# A minibinder against a ferroxidase from Dikarya

Target ferroxidase: MDEYHALSDKAMDDILATLEEVVETRGNTNHEVDYHSGVLTLHLGQSGTYVINKQPPNKQIWLSSPISGPKRYDYHEETRTWVYSRDNRTLDGLLSEELSTIFGEPIKFSLD

Starting minibinder: GQVFSENHVDGLFIVQVLPVDLDEKEAKKYRELLKEGKIVRFKGKEYYAIRVYEAVSFLKDKKTKKWYQGILRKQ

In silico complex, binder last:
């Protein structure tokens, strides 16, 4: 359990740092990011709201995307990535793709 | 005896209700736990609720039987 929290907290902190930069440099007053108690909420005005949260009972990170719906990520130690088993995509890959589309310019997430 | 509340689970405000991707095994597990759960009303809908983590509850719509995730926040 402590390993899960260390890995998931690092992932959440990395996501938050990237999103804070994106909102600061490319956002407007309708865009904001909030993080509390393992739950990250990204408000994008008309584009909708992302929620990314730790799910300790499952040792997962859950994502609610206004574009692609709910996703559930497991940590794969061999690749050091968070992967959703149903589509084999990484959490950082999905965020990079969707946010780049929303903002109309390249945005890259990297979760070691 | 179930506990009824408005906009709260275990004294925490529901700030968002989201769809979830629960498979049948998980749904069955949480249905058993809901026997000790609470009933909450949020935006005109009633749910069976069970808190699964500090800021997260599962909610089962009483009418449609669909599952949701409730995001919780201290006031």
């Amino acid at each position: 359990m402590d390993e899960y929290h260390a890995l998931s907290d690092k992932a959440m902190d990395d996501i938050l740092a990237t999103l804070e930069e994106v909102v600061e440099t490319r956002g407007n007053t309708n865009h904001e990011v909030d993080y509390h108690s393992g739950v990250l909420t990204l408000h994008l005005g008309q584009s909708g709201t992302y929620v990314i949260n730790k799910q300790p009972p499952n040792k997962q990170i859950w994502l609610s995307s206004p574009i692609s719906g709910p996703k559930r990520y497991d940590y794969h130690e061999e690749t050091r990535t968070w992967v959703y088993s149903r589509d084999n995509r990484t959490l950082d890959g999905l965020l990079s793709e969707e946010l780049s589309t929303i903002f109309g310019e390249p945005i890259k997430f990297s979760l070691d | 005896g179930q506990v009824f509340s408005e906009n709260h689970v275990d004294g925490l405000f529901i700030v968002q209700v989201l769809p979830v991707d629960l498979d049948e095994k998980e749904a069955k597990k949480y249905r058993e736990l809901l026997k000790e759960g609470k009933i909450v009303r949020f935006k005109g809908k009633e749910y069976y609720a069970i808190r699964v983590y500090e800021a997260v509850s599962f909610l089962k719509d009483k009418k449609t039987k669909k599952w949701y995730q409730g995001i919780l926040r201290k006031q």

Every structure and outcome described here was computed by a prediction model, and none was measured in a laboratory.

## Contacts around the target's P56, R72 and W62

The first candidate was Y53S, in a binder strand where the tyrosine packed on the target's P56. It was predicted to bind less tightly than the parent, meaning the best design so far, which it did not replace. No reliable pose emerged. Serine was probably too small to cover the proline ring as an aromatic side chain could.

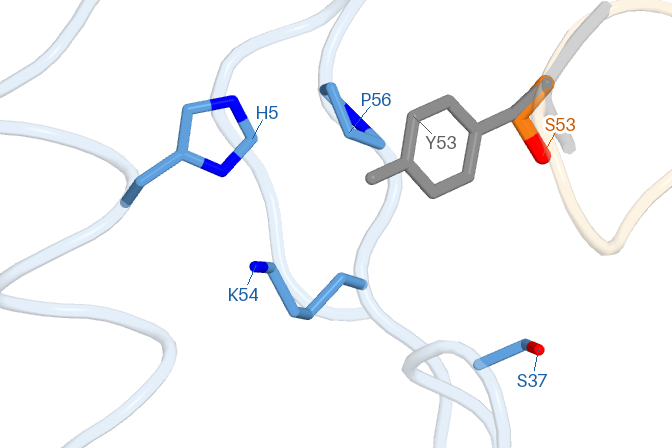
Y53S overlaid on the parent's pose near target H5, S37, K54 and P56, with the old side chain gray, the new one orange and target residues blue. The close-ups each come from a single predicted structure, whose polar contacts are dashed; a bond that most other predictions lack is treated as absent in the text.

In E26R+R73M, the binder's helical E26 had hydrogen-bonded to target N58 and formed a salt bridge with target R72, while its R73 had rested on target H36. The pair was likely a major setback. Its placement was uncertain. An arginine facing R72 may have been repelled, although the methionine could also have contributed.

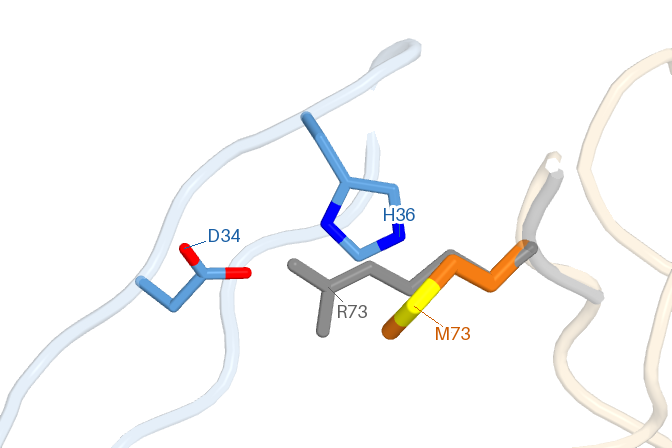
R73M overlaid on the parent's pose beside target D34 and H36.

A55L+F58Y altered a loop alanine that grazed target S37 and V39 and a phenylalanine that lay against target W62. Together they pushed predicted binding downward. The model could not settle on a complex. Both side chains grew, so crowding was possible at either site.

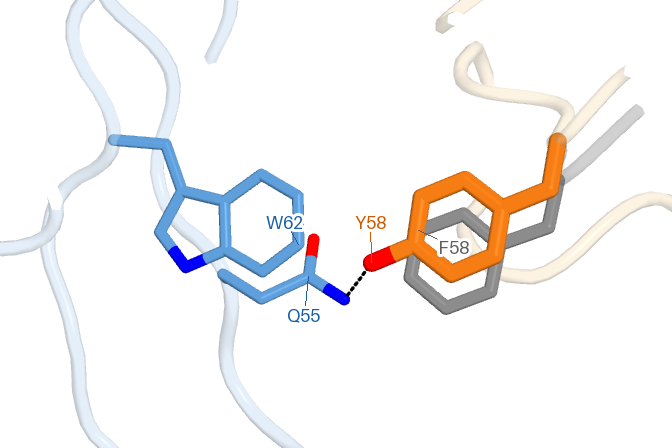
F58Y beside target Q55 and W62.

V52R replaced a strand valine that only brushed target Q55 and P57. Versus the parent, it was expected to bind about equally well, and it was not kept. The arginine made slight contact with P57 alone, suggesting a peripheral position with room for a long, charged side chain.

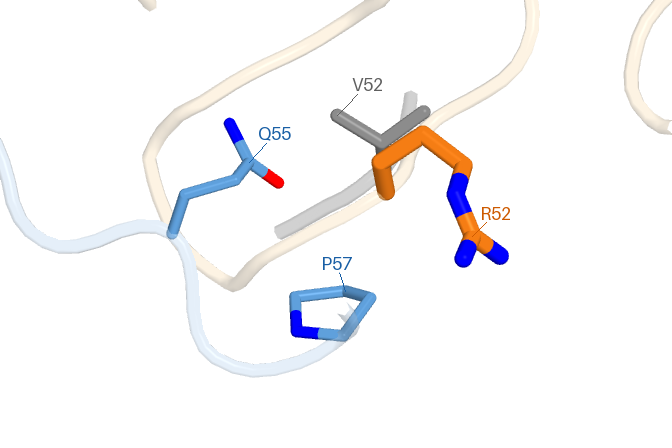
V52R beside target Q55 and P57.

Y53S+F58M changed the binder's aromatic contacts with target P56 and W62 at once. The combination was computed to reduce affinity sharply. It gave no dependable pose, and because the loss exceeded that of Y53S alone, methionine seemed to add a cost in this setting.

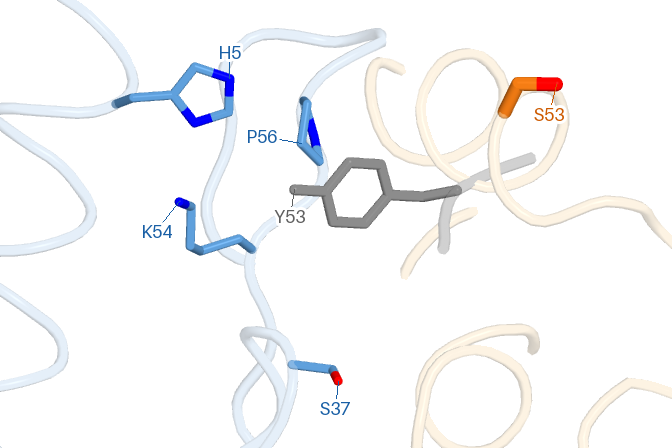
Y53S overlaid on the parent's pose near target H5, S37, K54 and P56.

F58S changed only the ring that met target W62. This binder was expected to bind far less avidly than the parent. Its position on the target was unresolved. A small, polar serine presumably offered too little nonpolar surface to the broad tryptophan ring.

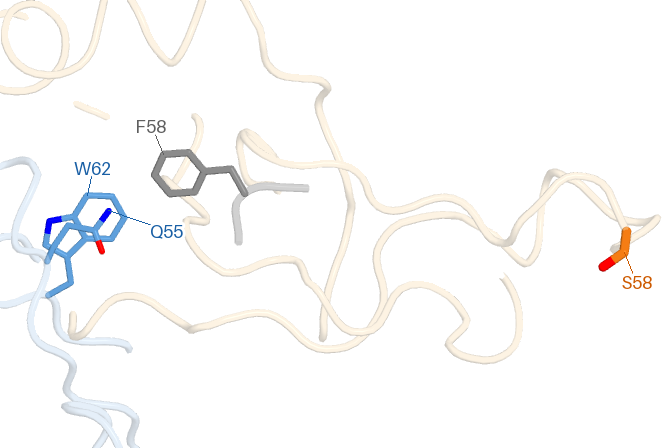
F58S overlaid on the parent's pose beside target Q55 and W62.

## The binder's helix and central strands

E26I exchanged the glutamate that bonded to target N58 and R72 for a branched hydrocarbon. The variant was predicted to bind more tightly, and it became the parent. Isoleucine packed on R72, which gained a salt bridge with the binder's D21. Binder K29 also gained a hydrogen bond to the backbone of target P57, and binder Y53 gained one to target K54. Arginine has a nonpolar stem as well as a charged tip, and the new arrangement plausibly satisfied both.

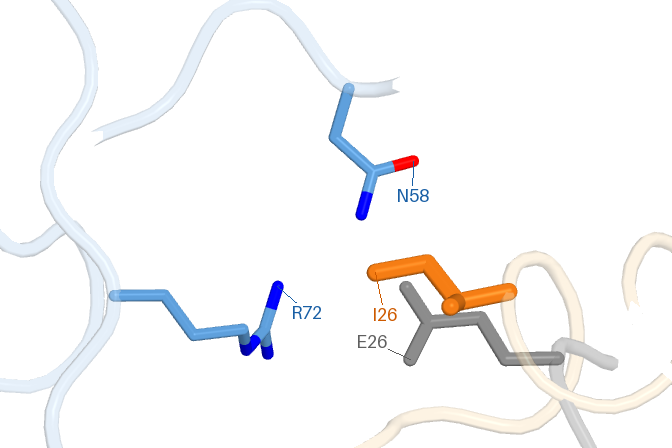
E26I beside target N58 and R72.

Y53V+Q69L removed two hydrogen-bonding side chains. Binder Y53 now packed on target H5, K54 and P56 and bonded to K54, while binder Q69 bonded to target N53 and lay against W62. The pair was likely a severe setback. No trustworthy pose remained. Neither new side chain could form hydrogen bonds, but the blame could not be apportioned.

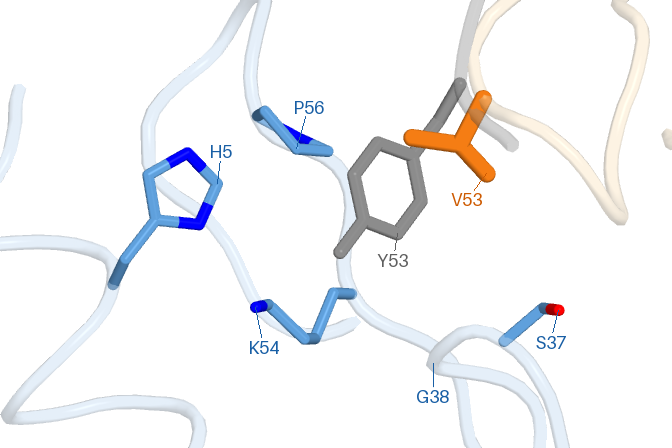
Y53V overlaid on the parent's pose near target H5, S37, G38, K54 and P56.

K29E+A55G changed the lysine bonded to the backbone of target P57 and the alanine that skimmed target H36, S37 and V39. It drove predicted binding steeply downward. Binder E29 found no stable partner, and G55 only grazed S37 and V39. The bond from binder Y53 to target K54 disappeared, as did the packing of binder V56 on target N53. Glutamate cannot donate a hydrogen bond to a backbone carbonyl, which offered one explanation, though this pair alone could not separate the two effects.

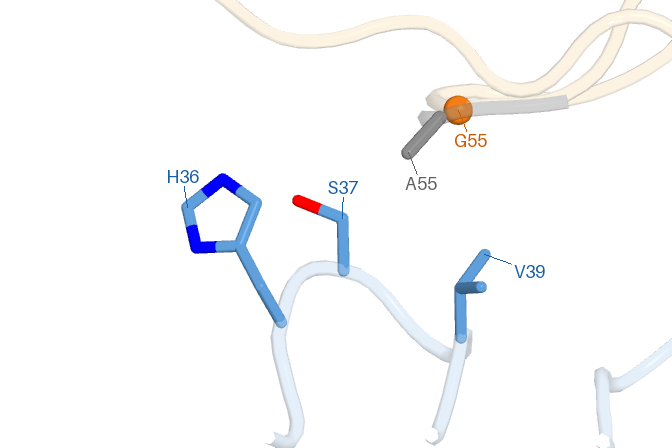
A55G beside target H36, S37 and V39.

Q69S shortened the glutamine that bonded to target N53 and packed on W62. Versus the parent, it was modelled to bind much worse. The complex could not be placed with confidence. Serine remained polar but probably lacked the reach to serve both partners.

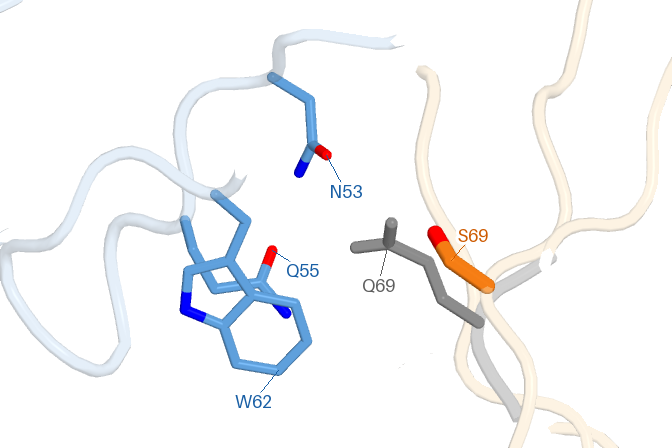
Q69S beside target N53, Q55 and W62.

## Contacts around the target's R86 and N53

L18F+D21G involved a strand leucine that packed on target V51 and S64 and a loop aspartate with many partners. Binder D21 lay against target P70, formed salt bridges with R72 and R86, and hydrogen-bonded to Y84 and, through a backbone contact, to R72. The change was computed to reduce affinity greatly. No clear pose was found. Glycine removed the carboxylate, and phenylalanine may separately have been too bulky.

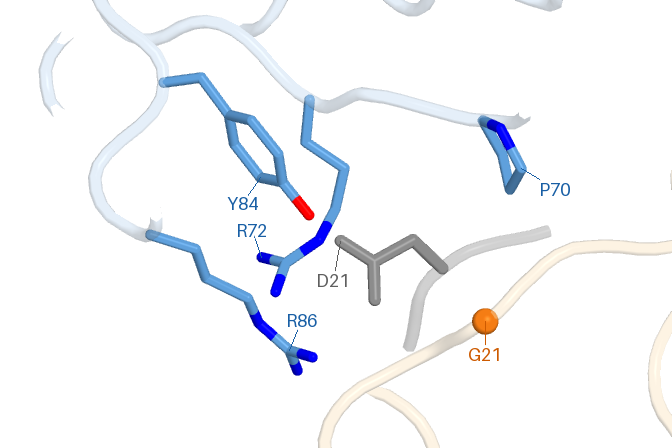
D21G overlaid on the parent's pose near target P70, R72, Y84 and R86.

D21R reversed the charge on that same aspartate, paired with target R72 and R86. The binder was expected to bind far less avidly than the parent. It too lacked a convincing pose. A positive side chain between two arginines would trade attraction for repulsion, and both substitutions at this position were consistent with a need for the acid.

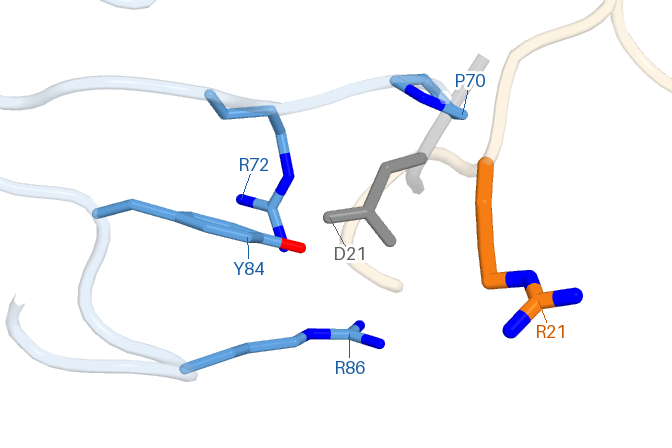
D21R overlaid on the parent's pose near target P70, R72, Y84 and R86.

V56I+R73Y changed a binder valine packed on target N53 and an arginine that by now only lightly touched target D34, H36 and T41. The variant was predicted to bind much less tightly. Its pose was indeterminate, and the modest original contacts did not explain so large a loss. Crowding by isoleucine or removal of a positive charge near D34 may have mattered.

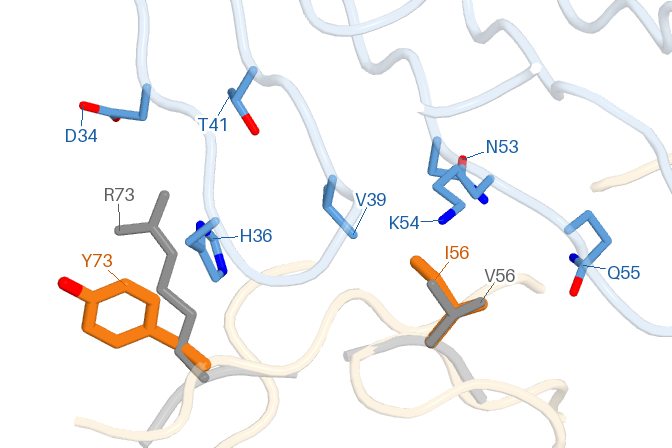
V56I+R73Y overlaid on the parent's pose near target D34, H36, V39, T41, N53, K54 and Q55.

## Contacts around the target's S37 and Q55

A55G, this time alone, trimmed the loop alanine that skimmed target H36, S37 and V39. It was likely an improvement, and it became the parent. The glycine formed a backbone-to-backbone hydrogen bond with S37, perhaps because the loop could adopt a shape unfavorable for alanine. This result also pointed to K29E as the source of the earlier pair's loss.

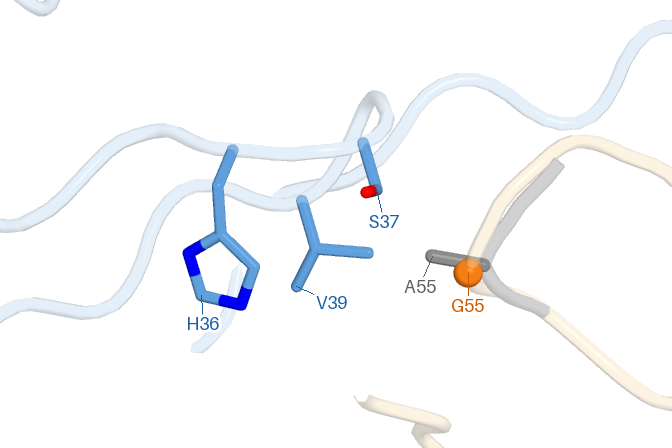
A55G beside target H36, S37 and V39.

Y30F deleted the hydroxyl of a helix tyrosine that hydrogen-bonded to target Q55 and packed on Q55, P57 and W62. It pushed predicted binding far downward. The phenylalanine kept W62 and met target N58, as did binder I26, but it no longer engaged Q55 or P57. Binder L33 lost its packing on P57 too. The hydroxyl had apparently anchored the ring and helped position the helix.

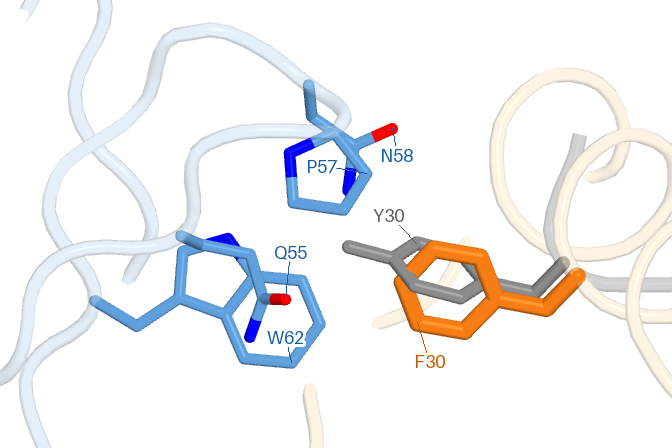
Y30F beside target Q55, P57, N58 and W62.

G55N+F58M replaced the glycine bonded to the backbone of target S37 and the phenylalanine lying on target W62. Versus the parent, it was predicted to bind better, and both substitutions were kept. Binder N55 packed on S37 in place of the backbone bond, M58 maintained the contact with W62, and binder I26 gained packing on target N58. Asparagine tolerates some of the loop conformations open to glycine, and flexible methionine can mold itself to a ring. Neither could be credited alone, and the earlier result with Y53S+F58M suggested that methionine's value depended on its surroundings.

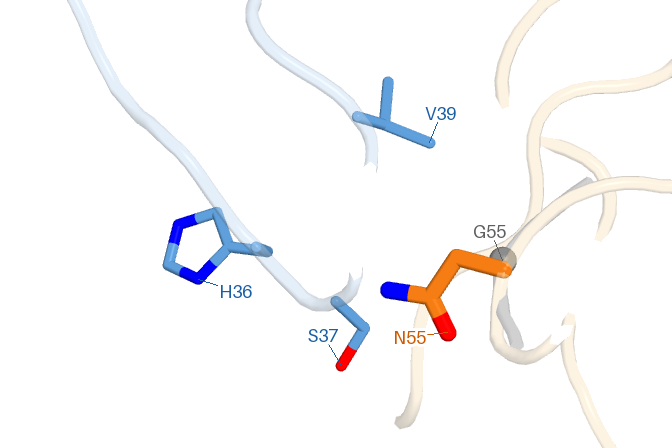
G55N beside target H36, S37 and V39.

## The assembled interface

That candidate was the best overall, differing from the start by E26I+A55N+F58M. Its predicted binding was far better than the starting design's, and its interface was modelled with confidence.

Final minibinder: GQVFSENHVDGLFIVQVLPVDLDEKIAKKYRELLKEGKIVRFKGKEYYAIRVYENVSMLKDKKTKKWYQGILRKQ

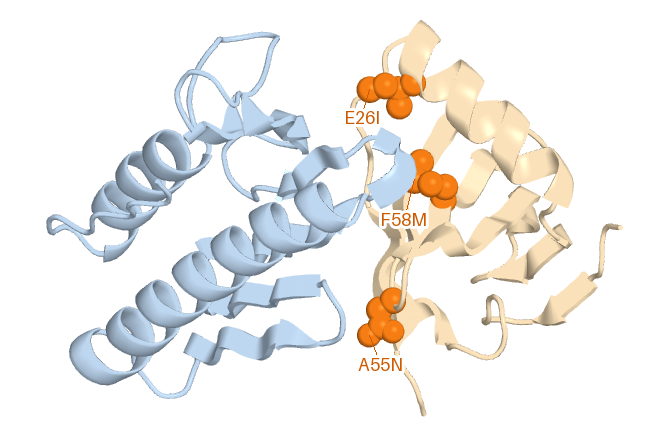
The whole final complex, with the target pale blue, the binder pale orange and side chains that differ from the start shown as orange spheres.

The predictions favored a nonpolar center around target W62, supplied by binder V20, L22 and a sizable hydrophobic residue at 58, with binder L18 and I71 covering target V51. They favored aspartate at binder position 21 between target R72 and R86, and isoleucine over glutamate at 26 alongside R72.

Side chains that both packed and hydrogen-bonded held the target's stretch from N53 to N58: binder K29, Y30, Y53 and Q69. Near target S37, binder position 55 did well with glycine, or with asparagine accompanied by M58, while position 52 tolerated arginine without gain. Binder V56 and R73, the latter finally salt-bridged to target D34, were changed only in pairs, so their individual needs remained open.

The predictions argued against serine at binder positions 53, 58 and 69, against removing the hydroxyl of Y30, and against reversing the charge at 21 or, probably, at 29.